# Minibinder variants against the knotted domain of ketol-acid reductoisomerase

The target was the C-terminal knotted domain of ketol-acid reductoisomerase (KARI) from Helicobacter pylori, an enzyme of branched-chain amino acid biosynthesis. The site was a mostly helical surface of mixed hydrophobic and charged residues.

Target sequence: SFKEECESDLFGEQAVLCGGLEAIIRMGFETLIKAGYPEELAYFECVHEVKLVADLLHYKGVEGLRKHISNTAEFGAIKNREPMGNLLEKRMQKILKKIQNGSFAKDFLLEKSLNYPRLNTERKALKETKIEQIGEILRAPFNHK

Starting minibinder, 76 residues: GFLEDLKDLLDKGKEEMKGSKNEEAYKALADKIMERGRKVAEDDDLDPEIKKKLQDMITYRAMMFIVVFERLLAKE

Backbone model:
């Protein structure tokens, strides 16, 4: 139905594709730089590598992805998948509930009526993050002109 | 072919990293990129067009990997 498509689209983008992925990427990056790793390496491992993993998932599914990674990578992933999933489950359920009950739409309409103050503040803050500053530098040689 | 080109690319970076404090990290991570490339190249169940797209992505990955280590070298 139209309702199901709208709700699942909002859920997917907030929980997985835009919100969730960004949170995981940024948290991974920040964890490494706080531990003293170079920003370039943290960006490469946590941000740049995501596309290859996503492409493998797209073409081969989860089982195929597992066949294309090392035993060390697979073991680490298995060891952490359930604990990480446990942390995310309640958040994802809350995200869906707020979409279904109209709470998200109400919050967004208020945001819009105030001319997007939270979005604008976050957009400015994002430009000052280390992940974006180093990312811009690393991506520059590969820009298409 | 693909694996030879990937190895040649990563070997050029390996020569660049000789003597740097990051030389061993470069070698270890380059080996992982080669292993990923080998597994894609050897996957007989992949459609040839899809296999080429994944191989091109791995090549792009290797180029970014080298840029990362060139920047680390410049900071030494």
């Amino acid at each position: 139905s139209f309702k199901e498509e709208c709700e699942s689209d909002l859920f997917g983008e907030q929980a997985v594709l835009c919100g969730g992925l960004e949170a995981i990427i940024r948290m991974g990056f920040e964890t490494l730089i706080k531990a003293g790793y170079p920003e370039e390496l943290a960006y490469f491992e946590c941000v740049h590598e995501v596309k290859l993993v996503a492409d493998l998932l797209h073409y081969k599914g989860v089982e195929g992805l597992r066949k294309h990674i090392s035993n060390t990578a697979e073991f680490g992933a298995i060891k952490n998948r359930e604990p990480m999933g446990n942390l995310l489950e309640k958040r994802m359920q809350k995200i869906l509930k707020k979409i279904q009950n109209g709470s998200f739409a109400k919050d967004f309409l208020l945001e819009k009526s105030l001319n997007y103050p939270r979005l604008n503040t976050e957009r400015k803050a994002l430009k000052e993050t280390k992940i974006e500053q180093i990312g811009e530098i690393l991506r520059a040689p590969f820009n298409h002109k | 072919g693909f694996l030879e080109d990937l190895k040649d690319l990563l070997d050029k970076g390996k020569e660049e990293m000789k003597g740097s404090k990051n030389e061993e990290a470069y070698k270890a991570l380059a080996d992982k990129i080669m292993e990923r490339g080998r597994k894609v190249a050897e996957d007989d169940d992949l459609d040839p067009e899809i296999k080429k797209k994944l191989q091109d992505m791995i090549t792009y990955r290797a180029m970014m990997f080298i840029v990362v280590f060139e920047r680390l070298l410049a900071k030494e």

The binder met the site mainly through helix 3, with further contacts from helix 2 and the loop between them. All structures and binding effects were computed with a model, and none was measured.

## 1. M57Q

Binder M57, in helix 3, lay against target K51 and L52. With glutamine in its place, predicted binding was essentially unchanged. Q57 kept the contact with K51, left L52 and formed a hydrogen bond to target D55, so a polar gain may have offset a hydrophobic loss. The starting design remained the running best.

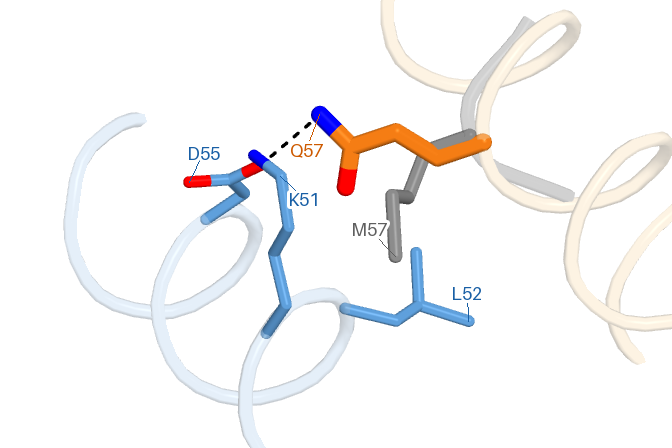
M57Q beside target K51, L52 and D55, with the old side chain in gray, the new one in orange and target residues in blue. Here and below, any dashes link polar atoms that lie close in one sampled model; a bond that most other predictions lack is treated as absent in the text.

## 2. F65L

F65, in binder helix 3, rested on target F44. Leucine greatly improved predicted binding, and this variant became the running best. L65 still met F44, binder L29 now reached it too, and binder R61 gained hydrogen bonds to target H48 and the F44 backbone. Removing the bulky ring probably let the neighboring residues settle more closely onto the target.

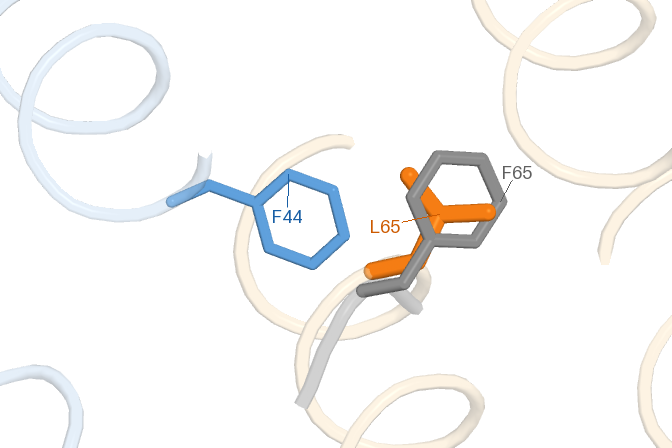
F65L next to target F44.

## 3. L65V

The same position, with its leucine against target F44, was shortened to valine. This was computed to be strongly unfavorable. V65 still touched F44, but binder V68 no longer did, and binder R61 lost its new hydrogen bonds. The position appeared to need a particular shape, with less bulk than phenylalanine and more reach than valine, which is also a poorer helix former. L65 was kept.

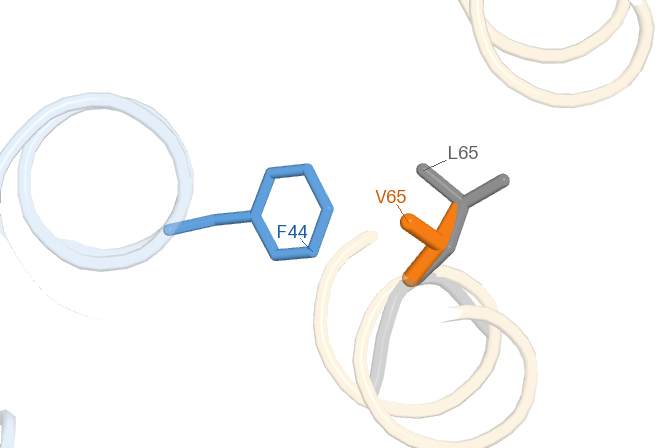
L65V next to target F44.

## 4. V40I+R61D

Binder V40, in helix 2, contacted target H68. R61, in helix 3, formed a salt bridge with target E49 and hydrogen bonds to H48 and the F44 backbone. Mutating both left predicted binding about the same, and neither mutation was kept.

I40 only grazed target L52 and H68. D61 retained a hydrogen bond to H48 but placed its negative charge near E49, while binder K53 gained a hydrogen bond to target Y59. The arginine's salt bridge thus seemed dispensable, although gains and losses may have cancelled.

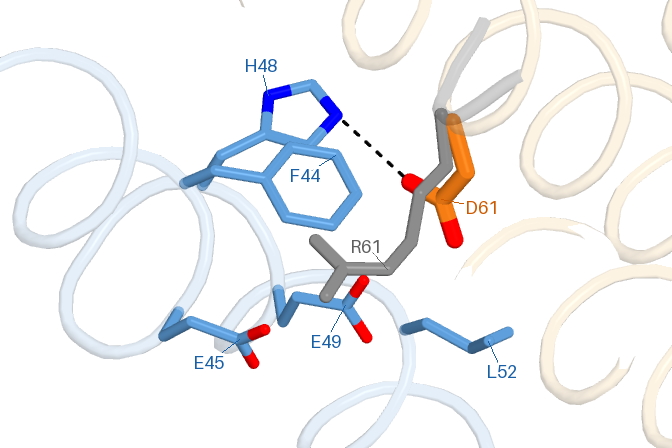
R61D among target F44, E45, H48, E49 and L52.

## 5. R36H+L54M

R36, in binder helix 2, paired with target E49 and leaned on L52, while L54, in helix 3, lay against target D55 and L56. Predicted binding was sharply reduced by the double mutation, so the running best stood.

H36 touched target L52 and H68 but made no salt bridge, and M54 kept only L56. Binder I58 also lost contact with target L52. Both the missing charge pair and the thinner packing were plausible causes, and this variant could not separate them.

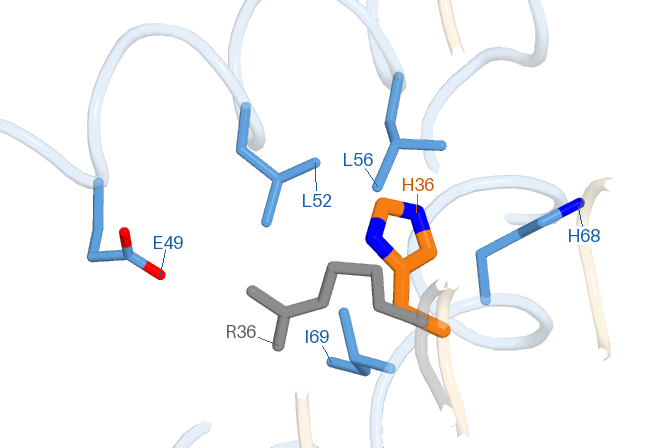
R36H with target E49, L52, L56, H68 and I69.

## 6. V40I

Binder V40, which sat against target H68, was now mutated alone. The model showed no appreciable change in binding. I40 again just brushed target L52 and H68. Elsewhere, binder F69 and L72 reached target L41, while binder L29 left target F44. The extra carbon seemed to offer no net benefit, and valine stayed.

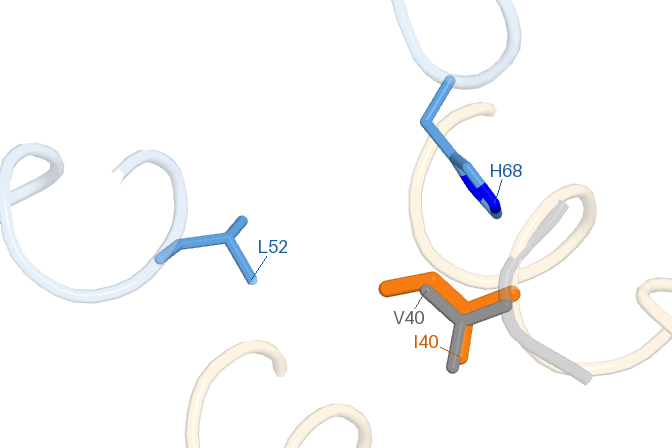
V40I near target L52 and H68.

## 7. R61N

Binder R61 stretched across target F44, H48 and E49, making hydrogen bonds and a salt bridge. Shortening it to asparagine was computed to be favorable, and R61N joined F65L in the running best.

N61 preserved the hydrogen bond to H48, and binder F69 gained contact with target L41. A compact, neutral amide may have satisfied H48 without the cost of ordering a long arginine or the repulsion between aspartate and E49. The contacts alone did not explain the gain.

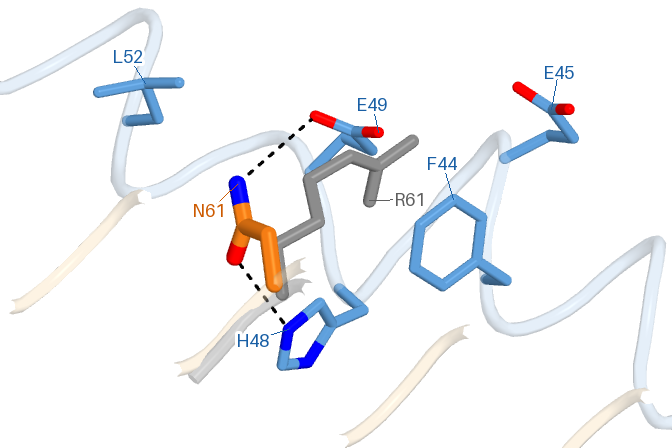
R61N among target F44, E45, H48, E49 and L52.

## 8. K32R

K32, in binder helix 2, had no persistent contact with the target. Predicted binding improved with arginine, and the mutation was carried forward. R32 formed salt bridges with target E45 and E49, and binder D43 regained its packing against target H68. Since both side chains are positive, the benefit probably came from arginine's longer reach and its broad guanidinium group, which can span neighboring carboxylates.

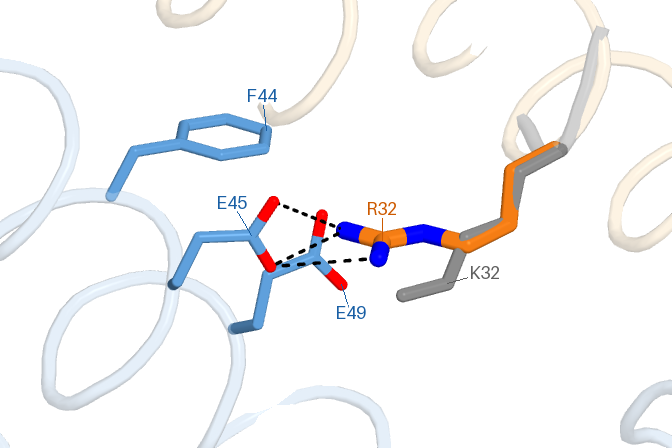
K32R with target F44, E45 and E49.

## 9. N61H+L65Y

In binder helix 3, N61 was hydrogen-bonded to target H48 and L65 adjoined target F44. Placing aromatic rings at both positions greatly reduced predicted binding, and the variant was dropped. The model could not place the binder reliably, so no new contacts could be read. Crowding was a reasonable guess, given that leucine had outperformed phenylalanine at position 65, but neither mutation was tested alone.

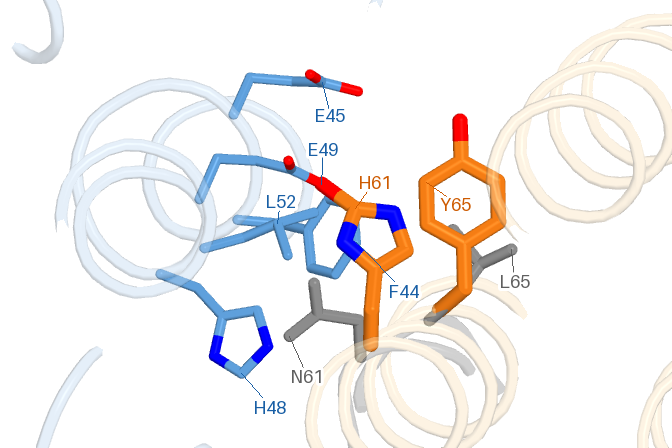
N61H+L65Y with target F44, E45, H48, E49 and L52.

## 10. E35F

Binder E35, in helix 2, made no lasting contact with the target. Phenylalanine there was computed to be roughly neutral and was not adopted. The ring lay on target loop residues I69 and S70, but binder K39 lost its hydrogen bond to the I69 backbone and binder D43 its packing against target H68. The new contacts apparently just replaced the old ones.

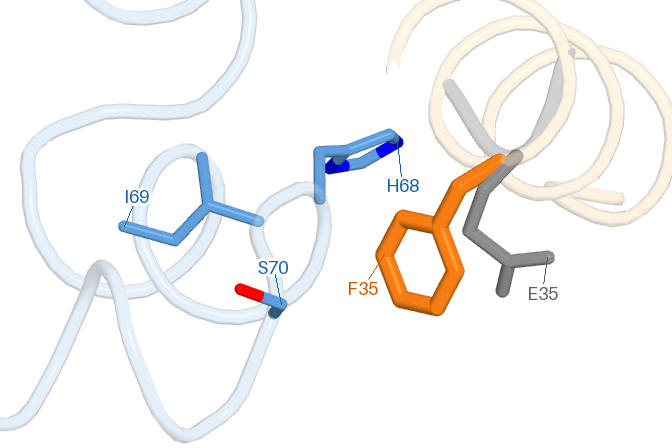
E35F beside target H68, I69 and S70.

## 11. D47S

D47 sat in the binder loop between helices 2 and 3, without a steady target partner. Serine left predicted binding much as it had been, and the running best was retained. S47 also stayed off the target, which probably explained the tolerance. New contacts elsewhere, from binder K39 to the target K67 backbone and from binder L54 to target Y59, brought no evident advantage.

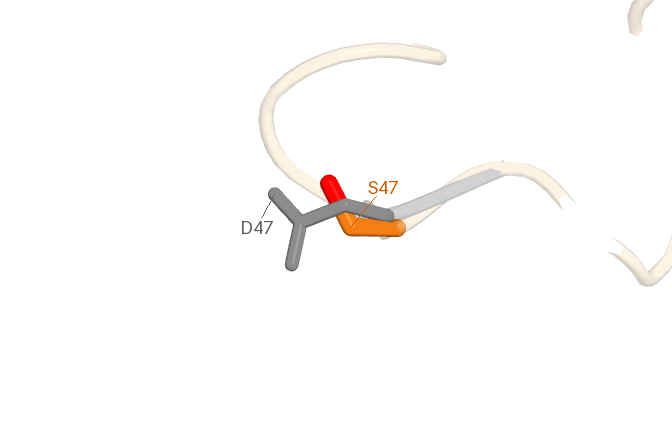
D47S, with no target residue close enough to be drawn.

## 12. N61L

Binder N61, which touched target H48 and hydrogen-bonded to it, was exchanged for leucine, similar in size but nonpolar. The computed effect was highly unfavorable, and asparagine was kept.

L61 contacted target H48, E49 and L52 but could not form the hydrogen bond. Binder Y60 also lost target H48, and binder M64 lost target L138. Arginine, aspartate and asparagine had all bonded to H48, suggesting that this polar spot needed a polar partner more than extra packing.

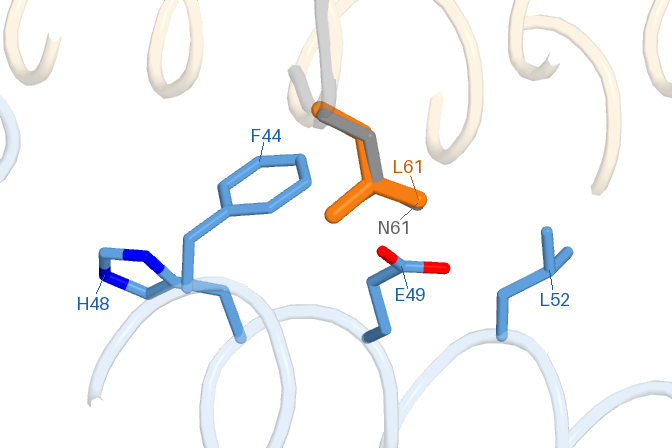
N61L among target F44, H48, E49 and L52.

## 13. K75R

Near the end of binder helix 3, K75 formed a salt bridge with target E40. Predicted binding held steady with arginine, which made the same bridge. Unlike the lysine at position 32, this one already reached its partner, so arginine probably had little to add. K75 remained.

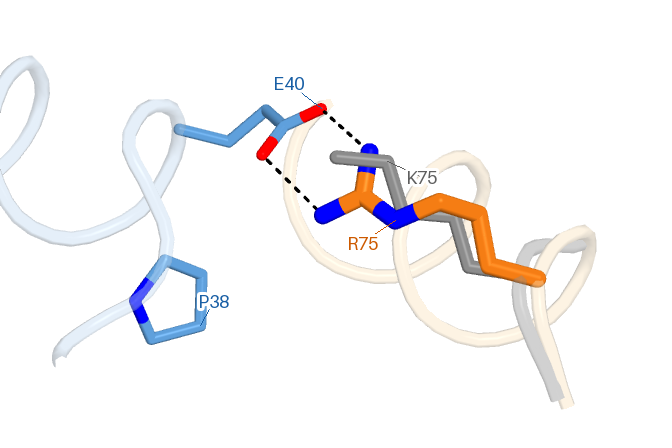
K75R near target P38 and E40.

## 14. K53H

K53, in binder helix 3, made only glancing contact with target Y59. Histidine produced no clear change in predicted binding and was not carried forward. H53 formed a hydrogen bond to target D55, while binder M57 lost contact with target L52. The effects may have balanced, or the new bond may have gained little over bonding to water.

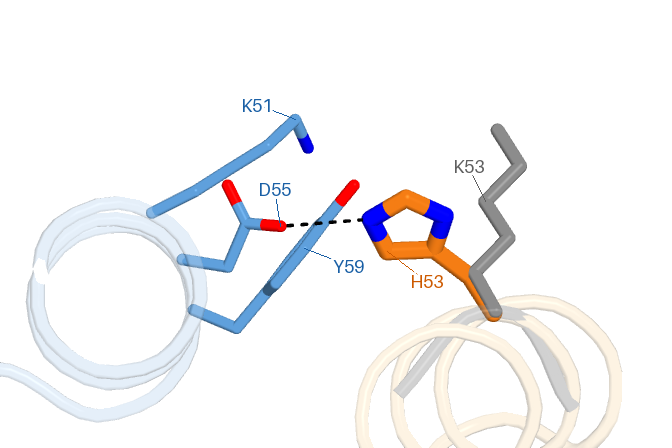
K53H with target K51, D55 and Y59.

## 15. E35F+M57Q

This variant combined two earlier mutations, at binder E35, which lacked a stable partner, and binder M57, which lay on target K51 and L52. Together they improved predicted binding, and both entered the running best.

F35 covered target I69 and S70, again at the expense of binder K39's hydrogen bond to that loop. Q57 now hydrogen-bonded to K51 while staying against L52, and binder N61 gained a hydrogen bond to target E49. Each mutation had been neutral alone, although M57Q had been tested only in the starting design. The gain could therefore have reflected cooperation within the pair or a better setting for Q57 after the intervening mutations.

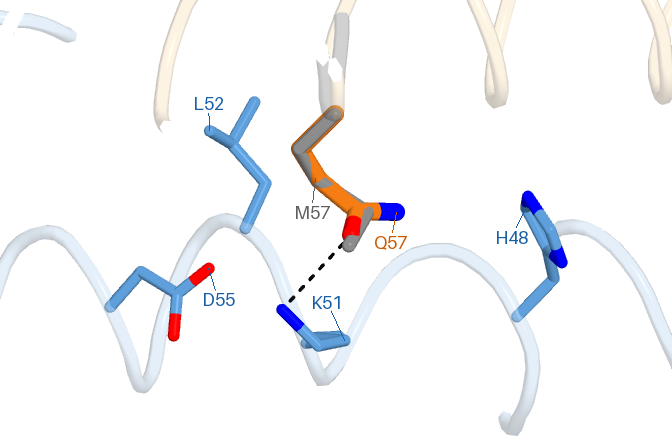
M57Q with target H48, K51, L52 and D55.

## 16. L54I

Binder L54, in helix 3, nestled against target D55, L56 and Y59. With its isomer isoleucine, predicted binding was effectively unchanged. I54 held L56 and Y59 but lost D55, which suggested that the hydrophobic contacts were sufficient here. The running best kept leucine.

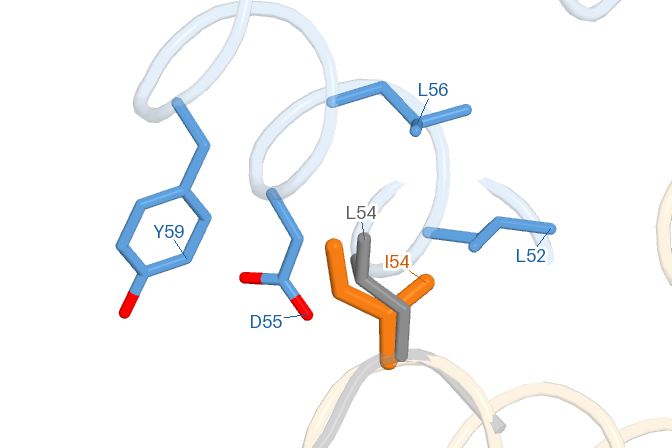
L54I among target L52, D55, L56 and Y59.

## The overall best design

The best design was variant 15, which carried K32R+E35F+M57Q+R61N+F65L. Its predicted binding was greatly improved over the start, and its interface was modelled with confidence.

Final sequence: GFLEDLKDLLDKGKEEMKGSKNEEAYKALADRIMFRGRKVAEDDDLDPEIKKKLQDQITYNAMMLIVVFERLLAKE

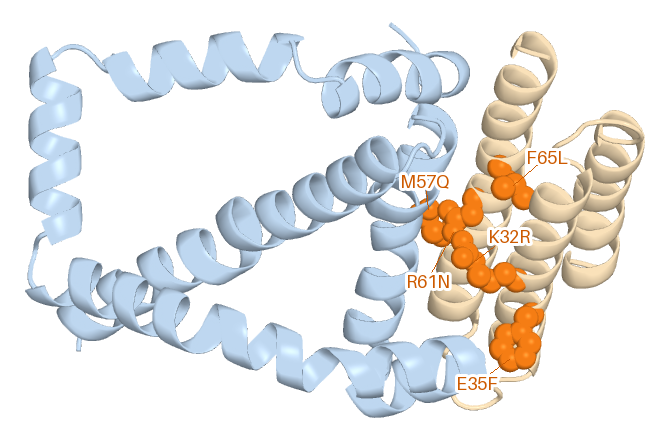
The whole final complex, with the target in pale blue, the binder in pale orange and side chains that differ from the start as orange spheres.

## What the predictions favored

Binder helix 3 carried most of the modelled interface. Its Y60, M63, M64, L65, V67 and V68 covered the hydrophobic patch formed by target F44, L138 and F142, while its I50, L54 and I58 met target L52, L56 and Y59. Most of these positions were never varied. At binder position 65, the predictions strongly favored leucine over phenylalanine or valine, whereas position 54 accepted leucine or isoleucine.

Opposite target H48 and E49, they favored a small, neutral hydrogen-bonding residue, asparagine, at position 61. The target's acidic residues were matched by positive side chains: arginine at 32 for E45 and E49, arginine at 36 for E49, and arginine at 71 with lysine or arginine at 75 for E40. Phenylalanine at 35, on the target loop, and glutamine at 57, beside target K51, were favored in combination.

The predictions argued against leucine at 61 and valine at 65, and against the pairs R36H+L54M and N61H+L65Y. Overall, they favored a closely fitted aliphatic side chain at target F44, a hydrogen-bond partner for H48, and positive charge with enough reach to meet E45 and E49.